Mutating a minibinder against a HigA family antidote protein

A leucine on a long loop of the target stood out in this site, with side chains from several binder helices gathered around it. The target was a HigA family addiction module antidote protein from Pseudomonadota, possibly one domain of it, and the binder was a helical miniprotein of 85 residues. All structures and binding outcomes here were computed, and none was measured.

Target: MGIRTEDLKTMDFSDIATGDRLSAVTPGDVLQDYLDGAGITAPRLAQAAGIPQARVSDILKGRRAMTADTALRLGRFFSTTPQFWMNLQSAYDLEIAENALGAELEGIRACGV

Starting binder: ESIYEKLIENPEAYKELKEILKEAVEEGIDNAEDFKKWFKENEHKLRRILFRSEEFFEFIFEHKISESEFLKVLVFLYLQAKEEQ

Folding the sequences together gives this model.
């Protein structure tokens, strides 16, 4: 069953839909959801995947970026691609950088377009 | 491919979102202004449901799905939950 067009025409969220895309979440938020879903603790993950416990904690708290090494280990442990974890980090990093750079990006002219 | 069509292919995310929208109906959210306030209070939780699904996140990431498109799906799920009451 698809979304009915009549319902869409009567609902207006333009005053709160301020972004062109969905805001990213941290990779740590997603990792916490995976831990919760598997019923395992952060120390257990650290031991099983060979990741320093402090690194797991920092990632969960949003204080440390997901690296390729960690992404590979999480991919093996949770049966995802490592690209999944790297793309989560990439989306978050781009959002943070865009917010920090702001108008500076508008001053850069595209090459050849 | 629409975000709704992709969502129904992911039963766990679909079920989770429907449960949250059912809770919104039970809390008495019944107009656009209250729905907007409810969304802003819950948007992080709602986005996490989408982003923890590998397949769905890849779809969002690749297609740059907008917040407006997501809100339309949420309204649809809200209306479904209200009808099931």
């Amino acid at each position: 069953m698809g979304i009915r067009t009549e319902d869409l025409k009567t609902m207006d969220f333009s005053d709160i839909a301020t972004g062109d895309r969905l805001s990213a979440v941290t990779p740590g938020d997603v990792l916490q959801d995976y831990l919760d879903g598997a019923g395992i603790t952060a120390p257990r993950l650290a031991q099983a995947a060979g990741i320093p416990q402090a690194r797991v904690s920092d990632i969960l708290k949003g204080r440390r970026a997901m690296t390729a090494d960690t992404a590979l280990r999480l991919g093996r442990f949770f049966s995802t691609t490592p690209q999944f974890w790297m793309n989560l980090q990439s989306a978050y990093d781009l959002e943070i950088a865009e917010n920090a750079l702001g108008a500076e990006l508008e001053g850069i002219r595209a090459c050849g377009v | 491919e629409s975000i709704y069509e992709k969502l129904i292919e992911n039963p766990e995310a679909y079920k989770e979102l429907k449960e949250i929208l059912k809770e919104a109906v039970e809390e008495g959210i019944d107009n656009a202004e209250d729905f907007k306030k409810w969304f802003k209070e819950n948007e992080h939780k709602l986005r996490r449901i989408l982003f923890r699904s590998e397949e769905f996140f890849e779809f969002i990431f690749e297609h740059k799905i907008s917040e407006s498109e997501f809100l339309k799906v949420l309204v649809f799920l809200y209306l479904q939950a209200k009808e099931e009451q």

That leucine was target L22. On one side of it lay the target's hydrophobic M11, F13 and I16, and on the other V25, the acidic D29 and D33, and a helical patch around F84. Each candidate was made from the best design so far, called the template, and compared with it. All mutations were in the binder.

Given R52K, the first candidate was expected to surpass the starting design in binding. The arginine in helix 3 had formed a salt bridge with target D33. Lysine gave that up but still lay against D33, kept the backbone hydrogen bond to target Y34 and now packed on Y34 as well. The slimmer side chain may have fitted this spot more easily. R52K entered the template.

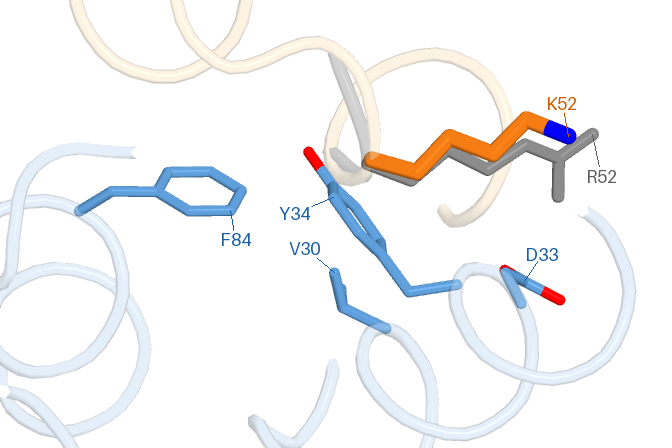
R52K near target D33 and Y34, with the old side chain gray, the new one orange and target residues blue. In every panel, a dashed line is a polar contact in that particular model; the text counts only contacts that most of the models share.

With F76Q, the binder was predicted to grip the target less well. F76 in helix 5 had rested on target L8, whereas the polar glutamine found no lasting partner. Losing that hydrophobic contact plausibly mattered in this template, and the phenylalanine stayed.

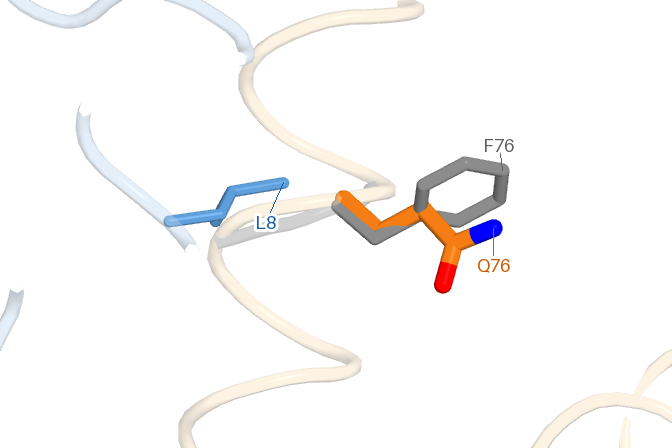
F76Q beside target L8.

The modelled consequence of K40R, S66V and L71I together was weakened binding. R40 moved a hydrogen bond from the backbone of target I16 to that of D15. V66 packed on target D20 and R21 but lacked the serine's backbone hydrogen bond to D20, while I71 added target A17 to its contacts with F13 and I16. Helix 5 also lost its hold on target I3, L8 and M11. No single mutation could be blamed, and none was kept.

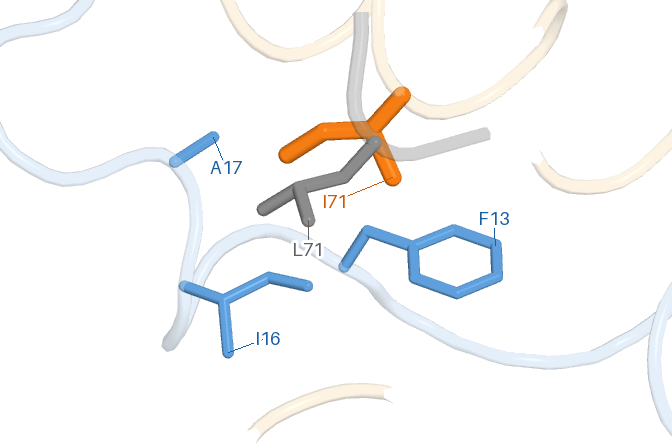
L71I with target F13, I16 and A17.

After N10E, predicted binding deteriorated. Neither residue at this loop position touched the target consistently, and binder K36 lost its packing on target F13. Extra negative charge might have been unwelcome near an acidic target, but the contacts did not explain the result. N10 was retained.

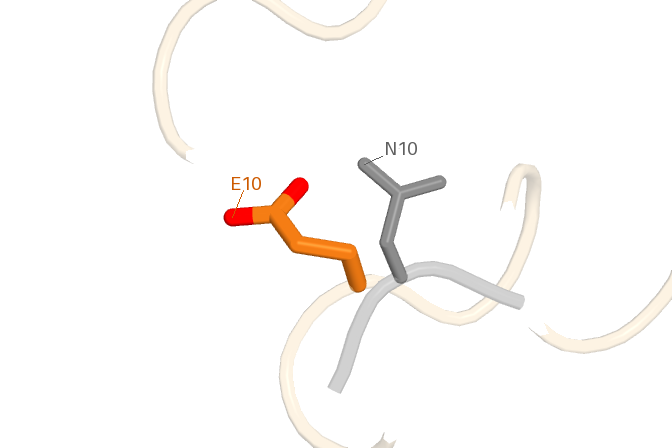
N10E, with no target residue close enough to draw.

R48S and S66Y were tried together, and binding dropped sharply, per the model, with no reliable bound arrangement. R48 in helix 3 had lain across target V25 and D29, hydrogen bonded to the D29 backbone and paired with D33. Serine had neither the reach nor the charge for that job, though a bulky tyrosine beside target D20 could also have hurt. Both were discarded.

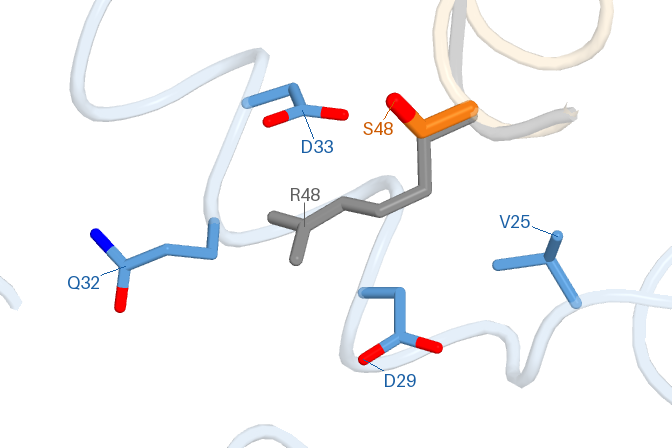
R48S overlaid on the template's pose, with target V25, D29 and D33.

Given E54I and F76D, the next candidate was expected to fall far short of the template, and it could not be placed on the target with confidence. E54 in helix 4 had hydrogen bonded to the side chain and backbone of target T81, which an isoleucine side chain cannot do. F76D put a charge where a ring had met target L8. Either could have contributed, and neither was kept.

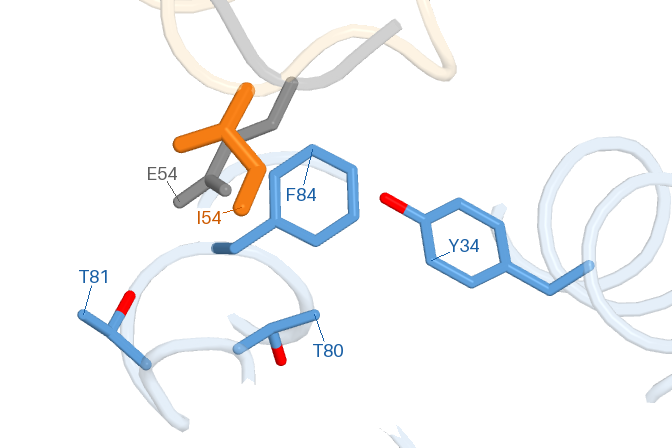
E54I near target T80, T81 and F84.

With H44Y, S66T and L71I, the binder gripped the target better in the prediction. H44 in helix 3 had only hydrogen bonded to target D29. Tyrosine kept that bond, packed on target V25 and D29, and reached the backbone of target T26 with a new hydrogen bond. T66 still touched target D20, without the backbone bond, and I71 covered target F13 and I16 as leucine had. The tyrosine seemed the likeliest source of the gain, but it was not isolated. All three went into the template.

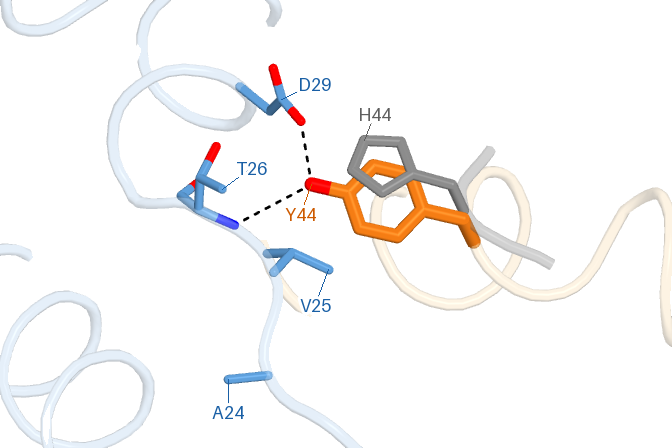
H44Y with target V25, T26 and D29.

The computed consequence of F51M was preserved binding. Methionine held on to target L22, A24 and V25 and gave up only the ring's contact with L88. A flexible hydrophobic side chain apparently served this part of helix 3 about as well as an aromatic one. With no gain, F51 remained.

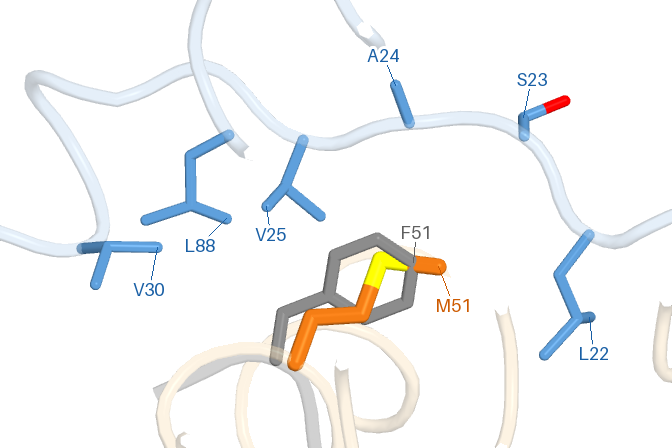
F51M among target L22, A24, V25 and L88.

After Y44W, predicted binding deteriorated badly, and no dependable complex emerged. Tryptophan is larger than tyrosine and lacks its hydroxyl, so it probably could not reproduce the fit against target V25, T26 and D29. Both histidine and tyrosine had been accommodated here, which suggested a limit on ring size or shape. Y44 stayed.

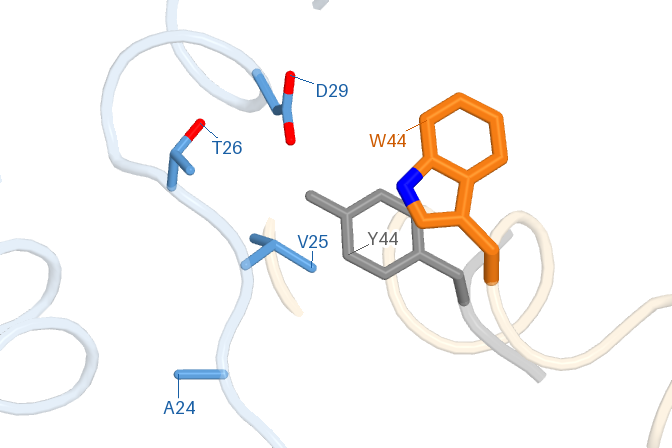
Y44W with target V25, T26 and D29.

I60D was tried, and binding held steady, per the model. The isoleucine in helix 4 had packed on target L22, while aspartate formed a salt bridge with neighbouring R21. Binder I65 picked up packing on L22, so the exchange may simply have balanced out. The template was unchanged.

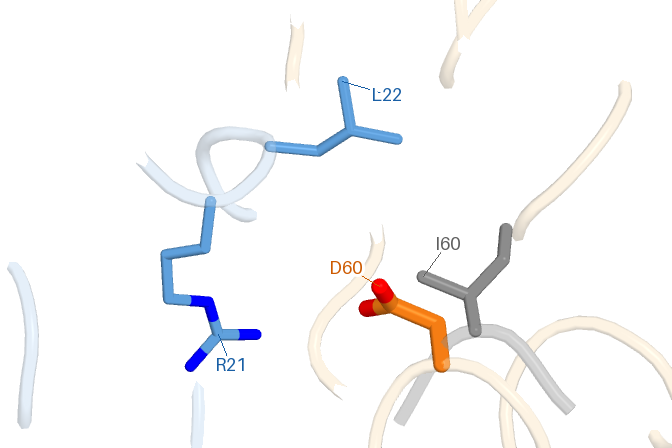
I60D beside target R21 and L22.

Given K40N and E54K, the candidate was expected to bind far more weakly than the template. N40 packed on target I16 just as the lysine had. K54 still touched target F84, but the hydrogen bonds to T81 and the packing on T80 were gone. Lysine cannot accept hydrogen bonds as a carboxylate does, making position 54 the stronger suspect. The pair was dropped.

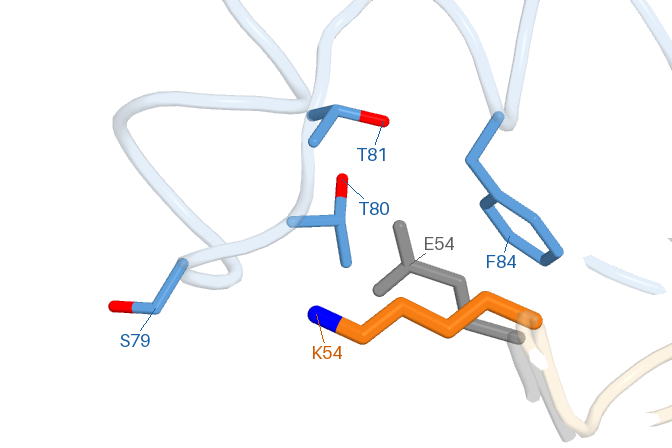
E54K near target T80, T81 and F84.

With R48N and E54K, the predicted grip was much worse, and the binder had no convincing position on the target. This pair removed both the arginine that paired with target D33 and the glutamate that bonded to target T81. Since E54K had already appeared in a large loss, the cost of the short, neutral asparagine could not be read separately. Neither was adopted.

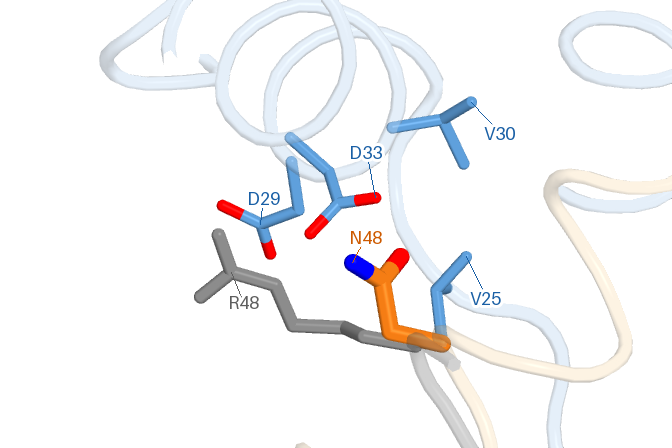
R48N with target V25, D29 and D33.

The modelled consequence of N31F and R48Y was greatly weakened binding, again without a trustworthy pose. N31, in a loop, had only grazed target M1 and I3. Tyrosine offered bulk at position 48 but no positive charge for target D33. Serine, asparagine and tyrosine there had now all accompanied large losses, which implicated the missing arginine, although each came with another mutation. The template stood.

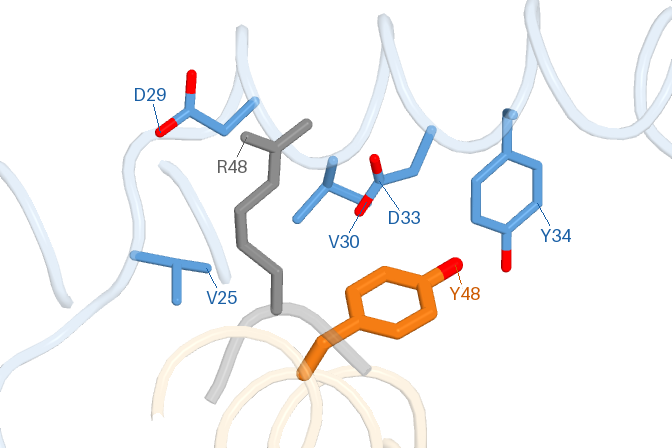
R48Y with target V25, D29 and D33.

After F61Q and E67Y, predicted binding improved greatly. Q61 only brushed target A91, on which the phenylalanine had packed. E67 in helix 5 had touched target A17 and L22 and hydrogen bonded to T18. Tyrosine gave up the T18 bonds but lay along target A17, D20, R21 and L22, made a backbone hydrogen bond with D20, and bonded to both the side chain and backbone of S23. A ring with a polar tip seemed well suited to this loop, and it also removed a negative charge near D20. Credit could not be divided with certainty, and both mutations joined the template.

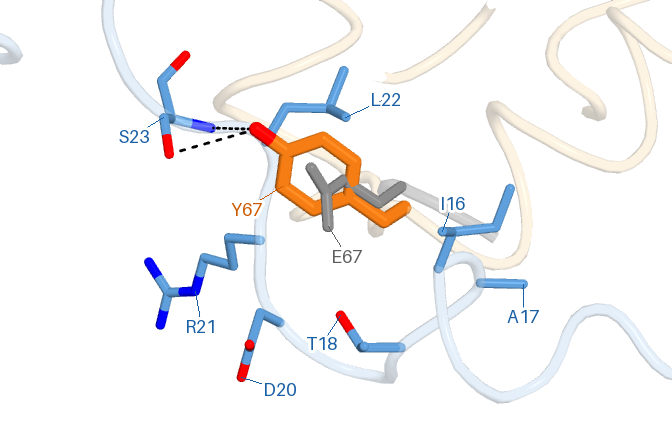
E67Y along target A17, D20, R21, L22 and S23.

A32I was tried, and the model showed binding holding level. Alanine at the start of helix 3 had touched target M11 and F13, whereas isoleucine touched I3 and M11. Contacts from helix 5 shifted too, so the added bulk seemed to rearrange the packing without improving it. A32 was kept.

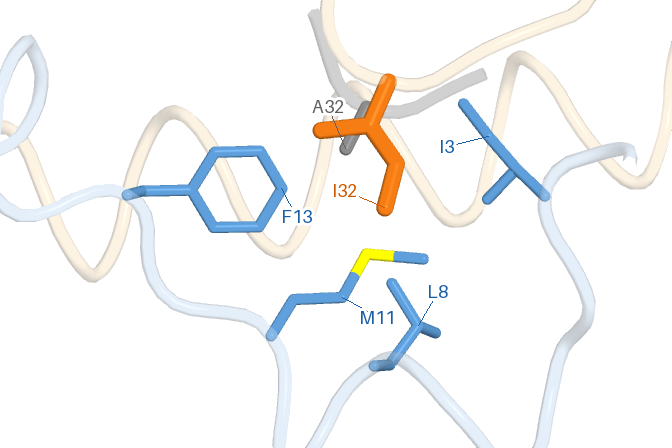
A32I with target I3, M11 and F13.

Given Q80E, the candidate was expected to equal the template. Neither side chain at this helix 5 position made lasting contact with the target, so the new charge presumably faced solvent. It was not carried forward.

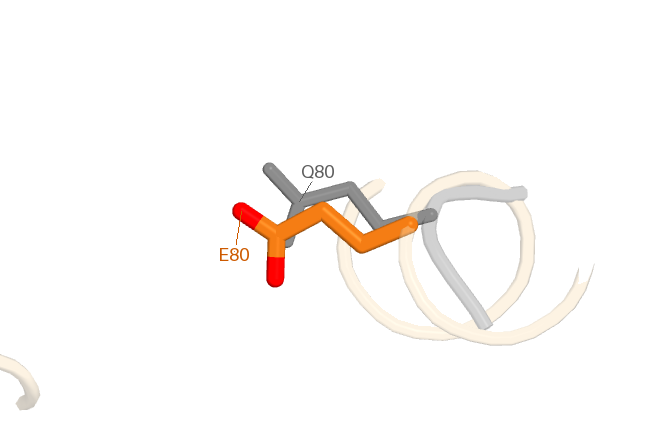
Q80E, with no target residue within drawing range.

With F76Q, now on the newer template, the predicted grip was about the same. F76 no longer rested steadily on target L8, and glutamine did not either. That probably explained why a mutation that had hurt earlier was now neutral: the contact it once removed was already gone. F76 stayed.

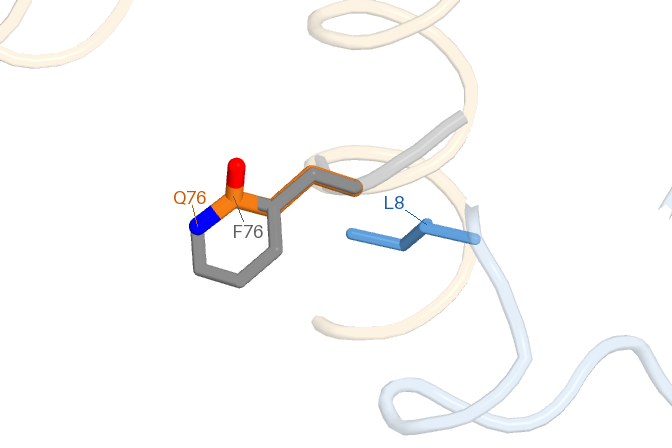
F76Q on the newer template, near target L8.

The computed consequence of A32I, F51M and Y67E was weakened binding. I32 touched target M11 and F13 as alanine had, and M51 lost target A24. E67 regained a hydrogen bond to the backbone of target T18 but lacked the tyrosine's bonds to S23 and its packing on D20 and R21. A32I and F51M had each been neutral alone, so the loss pointed toward Y67E, though their combination might also have mattered. None was kept.

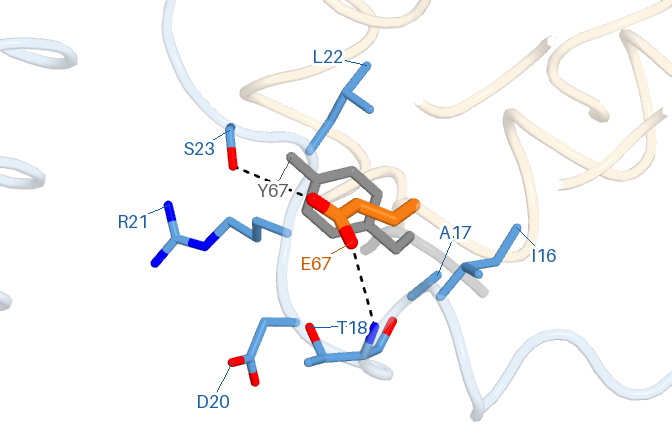
Y67E along target T18, D20, R21, L22 and S23.

After F39Y, predicted binding remained comparable. Both rings packed on target I16 from helix 3, and the added hydroxyl found no partner on the target. The template kept F39.

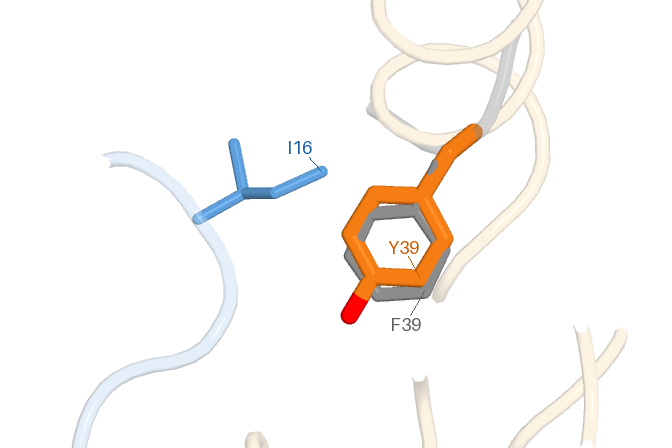
F39Y beside target I16.

The best design overall carried H44Y, R52K, F61Q, S66T, E67Y and L71I. It was predicted to bind far better than the starting design, with a confidently modelled interface.

Final binder: ESIYEKLIENPEAYKELKEILKEAVEEGIDNAEDFKKWFKENEYKLRRILFKSEEFFEFIQEHKITYSEFIKVLVFLYLQAKEEQ

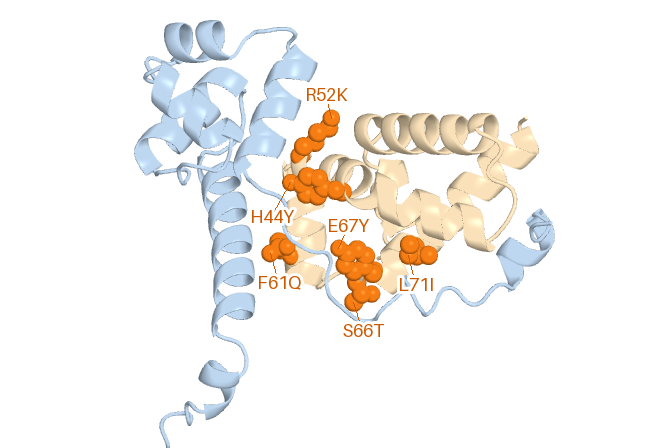
The final complex, with the target pale blue, the binder pale orange and the side chains changed from the start as orange spheres.

The predictions favored a binder that followed the target's long loop closely. That meant tyrosine at binder position 67 along target A17 to S23, hydrophobic cover for target L22 from F51, I65 and F70, and tyrosine at 44 against target V25, T26 and D29. They also favored a long, positive arginine at 48 for target D33 and a hydrogen bond acceptor, glutamate, at 54 for target T81, although the evidence for these four key side chains came mostly from combined mutations. Lysine was preferred to arginine at 52. Binder K36 paired with target D15, F39 and I71 covered the patch around target I16, and F57 met target F84 and L88.

Positions 32, 39, 51, 60 and 80 tolerated the single mutations tried, while the value of F76 depended on the template. The changes to avoid, on these predictions, were tryptophan at 44, glutamate at 10, a return to glutamate at 67, and giving up either R48 or E54.